Interviewer: The target is a DUF6894 domain-containing protein from Methylobacterium, possibly just one domain of it: MPRYFFDTNDGLDFRDHIGCEFRDQAALRRGALKAITGLLAAGSEKCDSYSVVLQVRDEQDETIFVIRSVCQIDIQDKF

The starting binder is a nanobody, numbered sequentially along its chain: QVQLVESGGGLVQPGRSLRLSCAASGYPLDLISTAWYRQAPGKQRELVASISQFDQINYADSVKGRFTISRDNGKNTVYLQMNSLKPEDTAVYYCNVPGYDYWGQGTQVTVSS

Backbone model:
């Protein structure tokens, strides 16, 4: 199966040198979305504004796609 | 900030076992890959085993069949079970997230008669 590398930046920069195998691009897209939404949720527990960027690279070190996400929690005045 | 603390090393005779622990704080290990590395004196740090957030596992050829990596998400901890230890396994063992620039002190494993 093809191998893909998930580089993430959520304030810390992680360059993935291990990678994971995915059967096809649909599985890759689902995996990447699951990864970045988990990171966004975990980071947003302590911060009202949190951003995560996930870059997917192939075995030729070429970027396939990038997901950019932001979560912003706006607290209303009744709290 | 990710903080990873290695423990469980020691001095053991060949053929014995050790279980290393990597306890993380500040980041859930089930959301990112974690790996064990080792470095013997005078040698380059080498990858020993890895486990991804999708539970894909890889081992270096030199440890396949003897070492087992695992993760306990409730304790936010990754383990390395090392069986049938050999003198060639003597090294400082580190856990880290692949690509993270900061390393802990590691845990010393010494295998000798």
């Amino acid at each position: 199966m093809p191998r893909y590398f998930f580089d993430t930046n959520d304030g810390l920069d992680f360059r993935d040198h291990i990678g994971c195998e995915f059967r096809d691009q649909a599985a890759l897209r689902r995996g990447a979305l699951k990864a970045i939404t988990g990171l966004l949720a975990a980071g947003s527990e302590k911060c009202d504004s949190y951003s995560v960027v996930l870059q997917v690279r192939d075995e030729q070190d070429e970027t396939i796609f990038v997901i950019r996400s932001v979560c912003q929690i706006d607290i209303q005045d009744k709290f | 900030q990710v903080q990873l603390v290695e423990s469980g090393g020691g001095l053991v005779q060949p053929g014995r076992s050790l279980r290393l622990s990597c306890a993380a704080s500040g980041y859930p290990l089930d959301l990112i890959s974690t790996a064990w590395y080792r470095q013997a004196p005078g040698k380059q740090r080498e990858l020993v085993a890895s486990i991804s957030q999708f539970d894909q596992i890889n081992y270096a050829d030199s440890v396949k069949g003897r070492f087992t990596i695992s993760r306990d998400n409730g304790k936010n901890t990754v383990y390395l079970q090392m069986n049938s230890l050999k003198p060639e396994d003597t090294a400082v063992y580190y856990c880290n997230v692949p690509g993270y620039d900061y390393w802990g002190q590691g845990t010393q494993v010494t295998v000798s008669s």

What does the site look like?

Designer: It combines target strands carrying Phe6, Leu12 and Phe14, a loop from Arg15 to Phe22, and a helical face from Gly31 to Ala42. The nanobody's CDR1 meets the helix and Phe14, CDR2 lies by Cys20 and Phe22, and CDR3 covers Leu12, Phe14, His17 and Ile18. Every structure and outcome here is a prediction, with no measured affinity behind it.

Interviewer: Taking the starting design as the template, the best so far, what do L31N and S52I do?

Designer: That variant ranks far worse. In the template, binder Leu31 rests on target Gly38 and Leu39, while Ser52 only grazes Cys20. The variant has no reliable pose, so its contacts are unknown. A polar asparagine may suit the nonpolar helix face poorly, or isoleucine may crowd the loop.

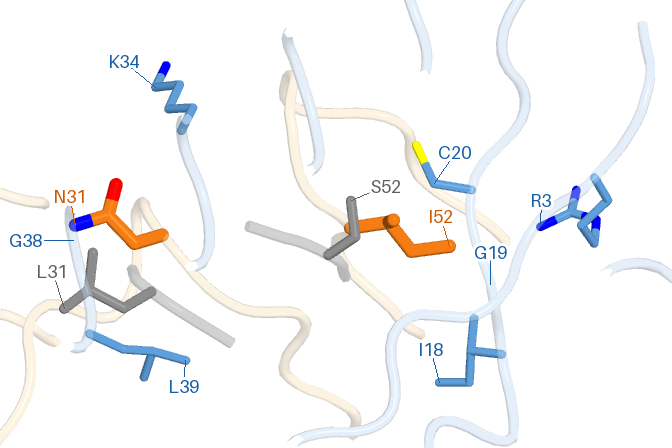
L31N and S52I near target Ile18, Cys20, Gly38 and Leu39, with old side chains gray, new ones orange and target residues blue. The close-ups each come from a single predicted structure, whose polar contacts are dashed; a bond that most other predictions lack is treated as absent in the text.

Interviewer: What about F54N with Y100P?

Designer: The calculation disfavors them. Binder Phe54 sits among target Phe6, Cys20, Phe22 and Gly31, and Tyr100 lies against Leu12 and Phe14. Both aromatic rings disappear, plausibly costing hydrophobic packing at two places, though the new binding geometry is uncertain.

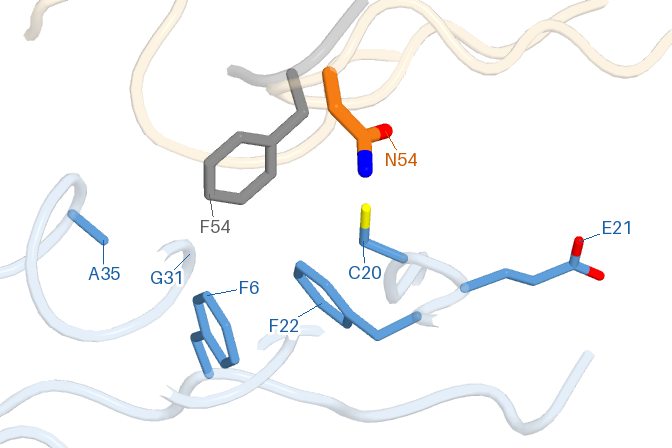
F54N beside target Phe6, Cys20, Phe22 and Gly31.

Interviewer: And Y27F, F54I and G99T together?

Designer: They are predicted to be very damaging, and no dependable complex emerges. Phenylalanine lacks the hydroxyl with which binder Tyr27 can hydrogen-bond to target Asp10. Isoleucine keeps position 54 hydrophobic but changes its shape, and threonine adds bulk where Gly99 skims the target loop. Any of these could contribute.

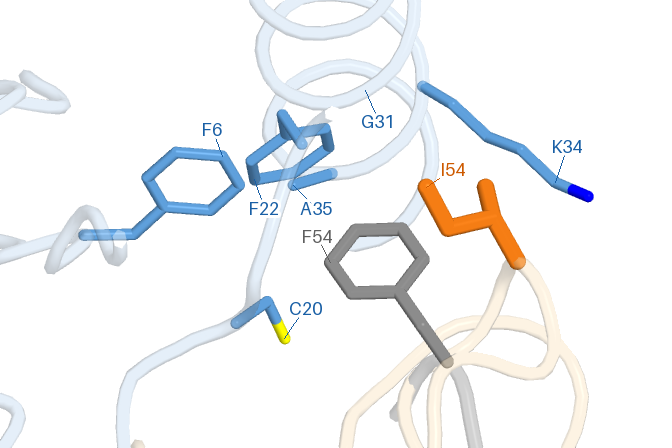
F54I with target Phe6, Cys20, Phe22 and Gly31.

Interviewer: How do P98M and G99S in CDR3 fare?

Designer: The ranking is about unchanged. Binder Pro98 lies on target His17 and Ile18, whereas Met98 meets Asp16, and Ser99 gains packing on Phe14. Elsewhere, binder Ser33 picks up Ile18 as Leu47 loses it, and Val97 and Tyr100 leave Phe14. The gains and losses seem to cancel, and the template stays.

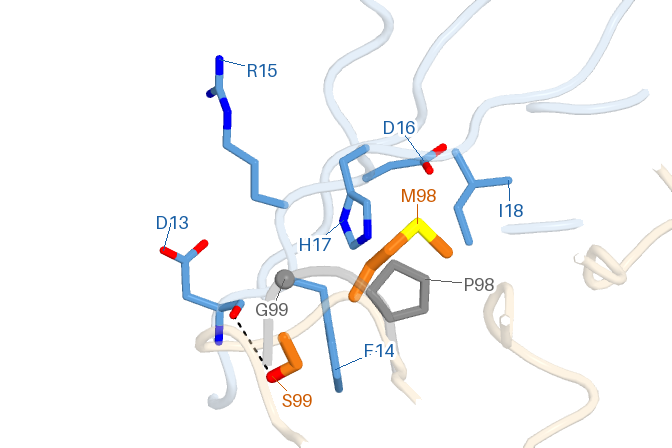
P98M and G99S alongside target Phe14, Asp16, His17 and Ile18.

Interviewer: What happens with F54M and V97K?

Designer: This pair ranks worse. Methionine replaces the flat ring of binder Phe54 with a flexible chain, and lysine brings a charge to where Val97 touches target Phe14. Either could disturb nonpolar packing, but the predicted pose is too uncertain to say.

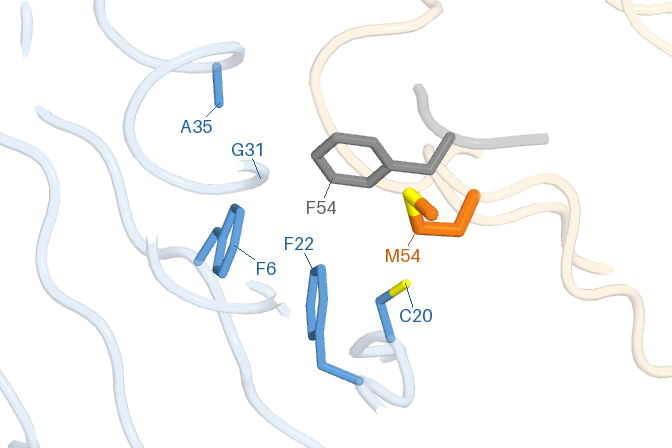
F54M near target Phe6, Cys20, Phe22 and Gly31.

Interviewer: Suppose the mutations are Y27R and V97D?

Designer: They are strongly disfavored, with no trustworthy placement on the target. Arginine could in principle pair with target Asp10, but binder Tyr27 also packs against Leu39, which a ring may do better. Aspartate, meanwhile, puts a charge at the position that meets target Phe14.

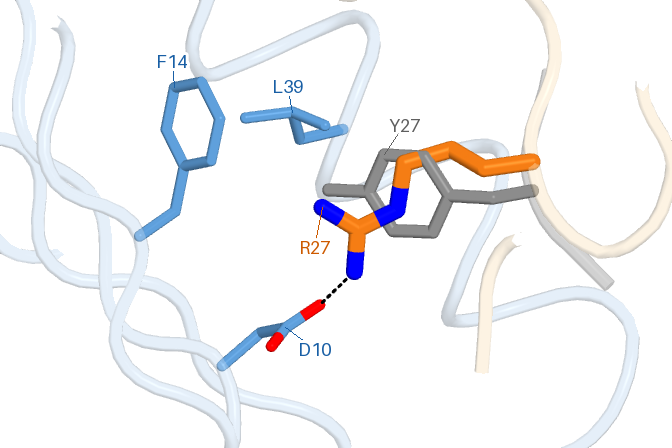
Y27R by target Asp10, Phe14 and Leu39.

Interviewer: What is the result for S50N and F54Y?

Designer: The variant ranks far below the template. Binder Ser50 just brushes target Ile18, and asparagine is larger. Tyrosine keeps the ring at 54 but adds a hydroxyl that may find no room or partner near target Phe6 and Phe22. Without a credible pose, that remains an inference.

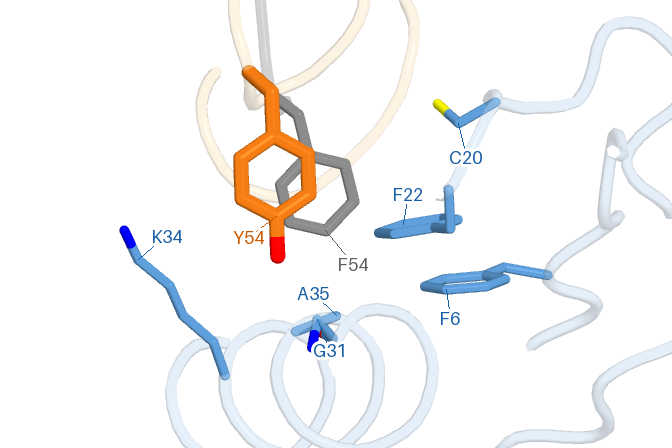
F54Y, with the variant laid onto the template's pose, near target Phe6, Cys20 and Phe22.

Interviewer: How about Y27V, I32V and N58T?

Designer: The predicted damage is large, and the docking is unreliable. Valine at binder position 27 cannot supply the side-chain hydrogen bond to target Asp10, and valine at 32 offers Phe14 less surface than isoleucine does. Binder Asn58 has only marginal contact with Arg3 and Ile18, so I suspect the CDR1 mutations more.

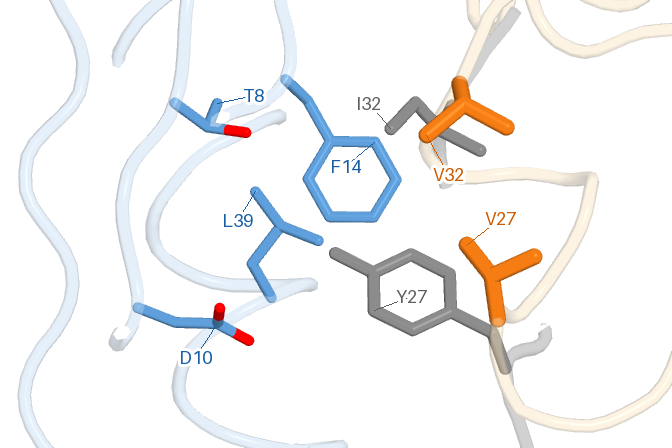
Y27V and I32V facing target Asp10, Phe14 and Leu39.

Interviewer: Where do P98G and D101S land?

Designer: They rank better, and this variant becomes the template. Binder Gly98 gives up proline's packing on target His17 and Ile18 and lightly touches Phe14 and Arg15. Ser101 grazes target Asp13, Phe14 and Arg15, where Asp101 has no steady contact. Binder Ser33 gains Ile18, while Leu47 and Val97 lose their packing.

These contacts don't readily explain the gain. Glycine may let CDR3 settle differently, or losing a negative charge near target Asp13 may help. In the new template, binder Tyr100 lies on His17, Tyr102 on Phe14 and Ser50 on Ile18.

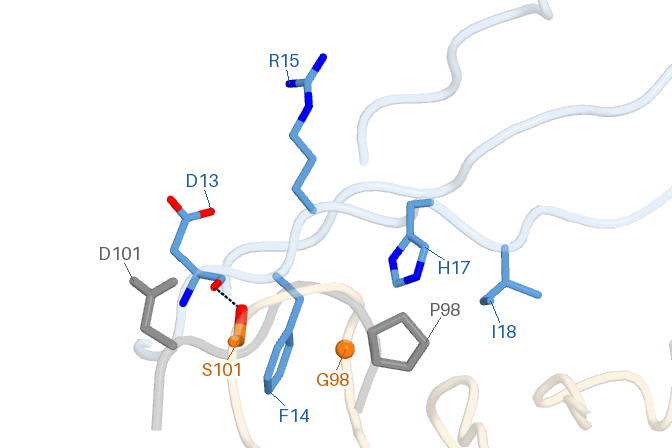
P98G and D101S along target Asp13, Phe14, Arg15, His17 and Ile18.

Interviewer: On that template, what do F54Y, Y100W and Y102N give?

Designer: A much worse ranking, with no well-defined complex. The hydroxyl returns at binder position 54, tryptophan enlarges the ring beside target His17, and asparagine removes the one covering Phe14. Both variants with Tyr54 do badly, but each carries other mutations.

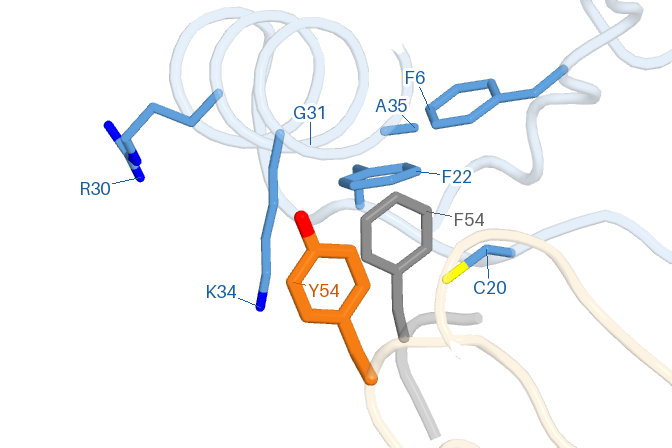
F54Y among target Phe6, Cys20, Phe22 and Gly31.

Interviewer: And L31D, S50N and Y100L?

Designer: The calculation disfavors them heavily and leaves the pose unresolved. Aspartate puts a charge where binder Leu31 meets target Gly38 and Leu39, so, as with asparagine, polarity may be the trouble. Binder Asn50 and Leu100 could also upset the packing on target Ile18 and His17.

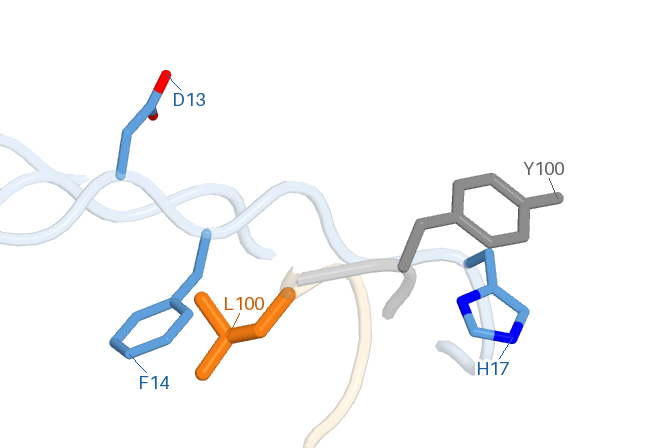
Y100L, with the variant superposed on the template's pose, beside target Asp13, Phe14 and His17.

Interviewer: What comes of D30R, S33P and Y100K?

Designer: They are predicted to be advantageous, and all three enter the template. Binder Arg30 brushes target Ala42, whereas Asp30 has no stable partner. Pro33 keeps serine's contact with Ile18, and Lys100 keeps tyrosine's with His17, so position 100 need not be aromatic. Binder Ser101 also gains a hydrogen bond to the backbone of target Arg15. That bond may help, as may added positive charge against a site with several aspartates, but no single mutation can take the credit.

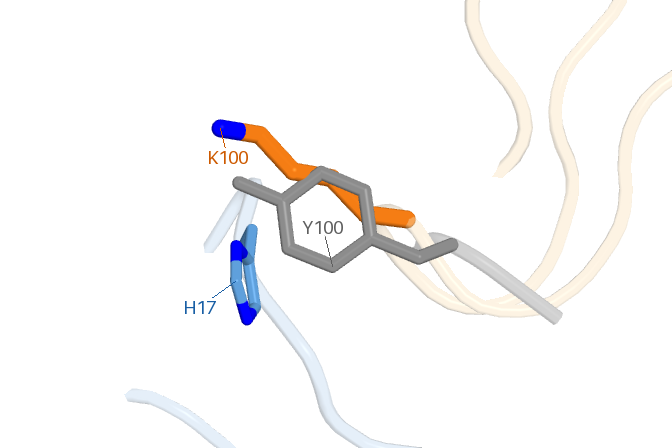
Y100K next to target His17.

Interviewer: What about S50I and Y102A?

Designer: That combination ranks far worse. Binder Ile50 still packs against target Ile18, but Ala102 loses tyrosine's contact with Phe14. Binder Lys100 leaves His17, and Ser101 loses its bond to Arg15. New hydrogen bonds, from binder Asn58 to target Arg3 and between the backbones of Gly99 and Arg15, apparently don't compensate. Losing the ring on Phe14 is a plausible cause, though the bulkier Ile50 may share the blame.

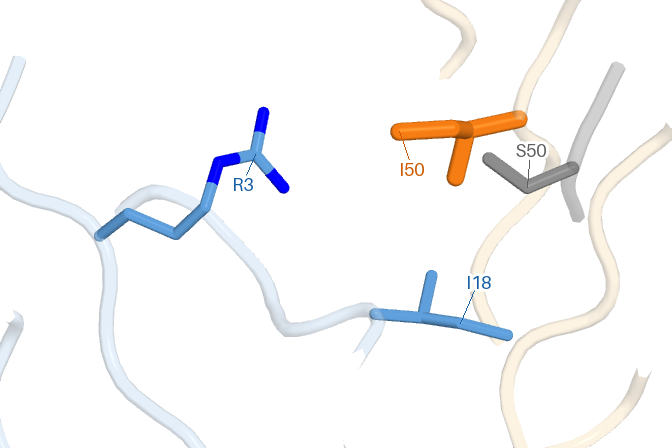
S50I near target Arg3 and Ile18.

Interviewer: How does the calculation treat F54S, G99W and K100Q?

Designer: It strongly disfavors them and finds no convincing pose. Serine strips the ring from binder position 54. Tryptophan demands space where Gly99 passes close to target Arg15, His17 and Ile18, and glutamine removes the charge of Lys100 beside His17. Lost packing and crowding are both plausible.

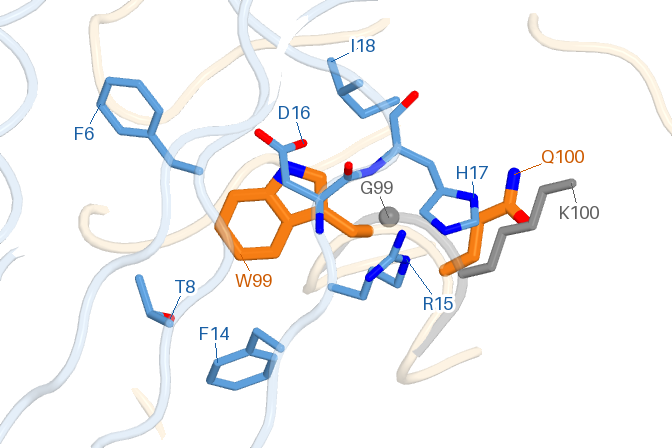
G99W and K100Q, with the variant overlaid on the template's pose, near target Phe14, Arg15, His17 and Ile18.

Interviewer: And I32V with F54P?

Designer: These are predicted to be severely damaging. Binder Val32 still touches target Phe14, as isoleucine does. Pro54 retains Cys20 and Phe22 but loses Phe6 and Gly31. That points toward position 54, where proline seems too short to span the patch, although the smaller valine may also matter.

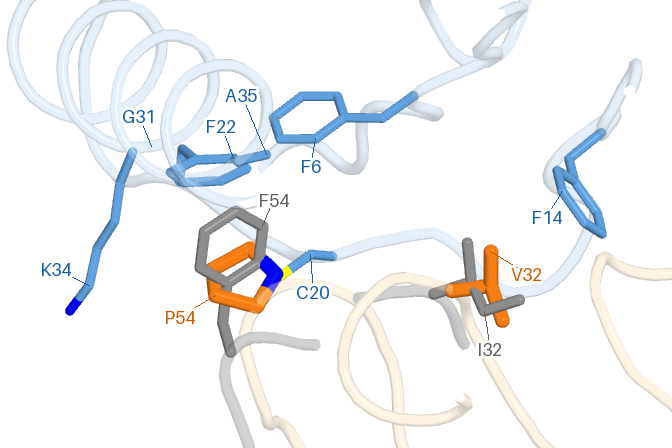
F54P and I32V against target Phe6, Phe14, Cys20, Phe22 and Gly31.

Interviewer: What do L31W and P33F do?

Designer: The calculation favors them, and both are carried forward. Binder Trp31 keeps leucine's contacts with target Gly38 and Leu39, extends to Lys34 and Ala35, and hydrogen-bonds to the Gly38 backbone. Phe33 keeps proline's contact with Ile18 and adds Asp16. Binder Pro28 regains Ala42, and Gly98 forms a backbone-to-backbone bond with Arg15 as Ser101 loses its bond there.

The broader packing probably helps, since glycine and alanine leave room on a helix for a large ring. One possible cost is that binder Arg30 now sits near the like-charged target Lys34.

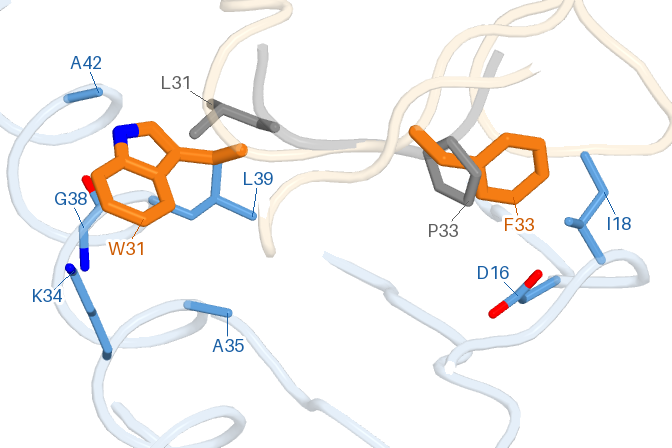
L31W and P33F with target Asp16, Ile18, Lys34, Ala35, Gly38 and Leu39.

Interviewer: Which design is best overall?

Designer: That last variant. It ranks far better than the start and has a confidently predicted interface, carrying D30R, L31W, S33F, P98G, Y100K and D101S: QVQLVESGGGLVQPGRSLRLSCAASGYPLRWIFTAWYRQAPGKQRELVASISQFDQINYADSVKGRFTISRDNGKNTVYLQMNSLKPEDTAVYYCNVGGKSYWGQGTQVTVSS

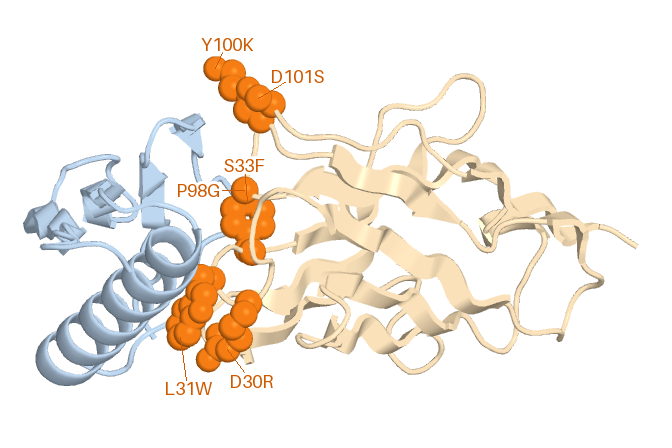
The whole final complex, with the target pale blue, the binder pale orange and side chains that differ from the start as orange spheres.

Interviewer: So what does this target want from a binder?

Designer: The predictions favor broad hydrophobic coverage with a few hydrogen bonds. On the binder, that means Phe54 in the patch around target Phe6, Cys20 and Phe22, Trp31 along the helix, and Phe33 over Ile18. Binder Ile32 and Tyr102 cover target Phe14, while Tyr27 packs there and bonds to Asp10. Binder Gln56 and Gly98 bond to the target backbone at Glu21 and Arg15, and the favored designs keep small residues at binder positions 50, 99 and 101.

The calculation disfavors every variant that replaces binder Phe54, Tyr27 or Tyr102, shortens Ile32, enlarges Ser50, puts asparagine or aspartate at 31, or charges position 97. Those mutations always come with others, so they are changes to be wary of, with none shown to be harmful alone.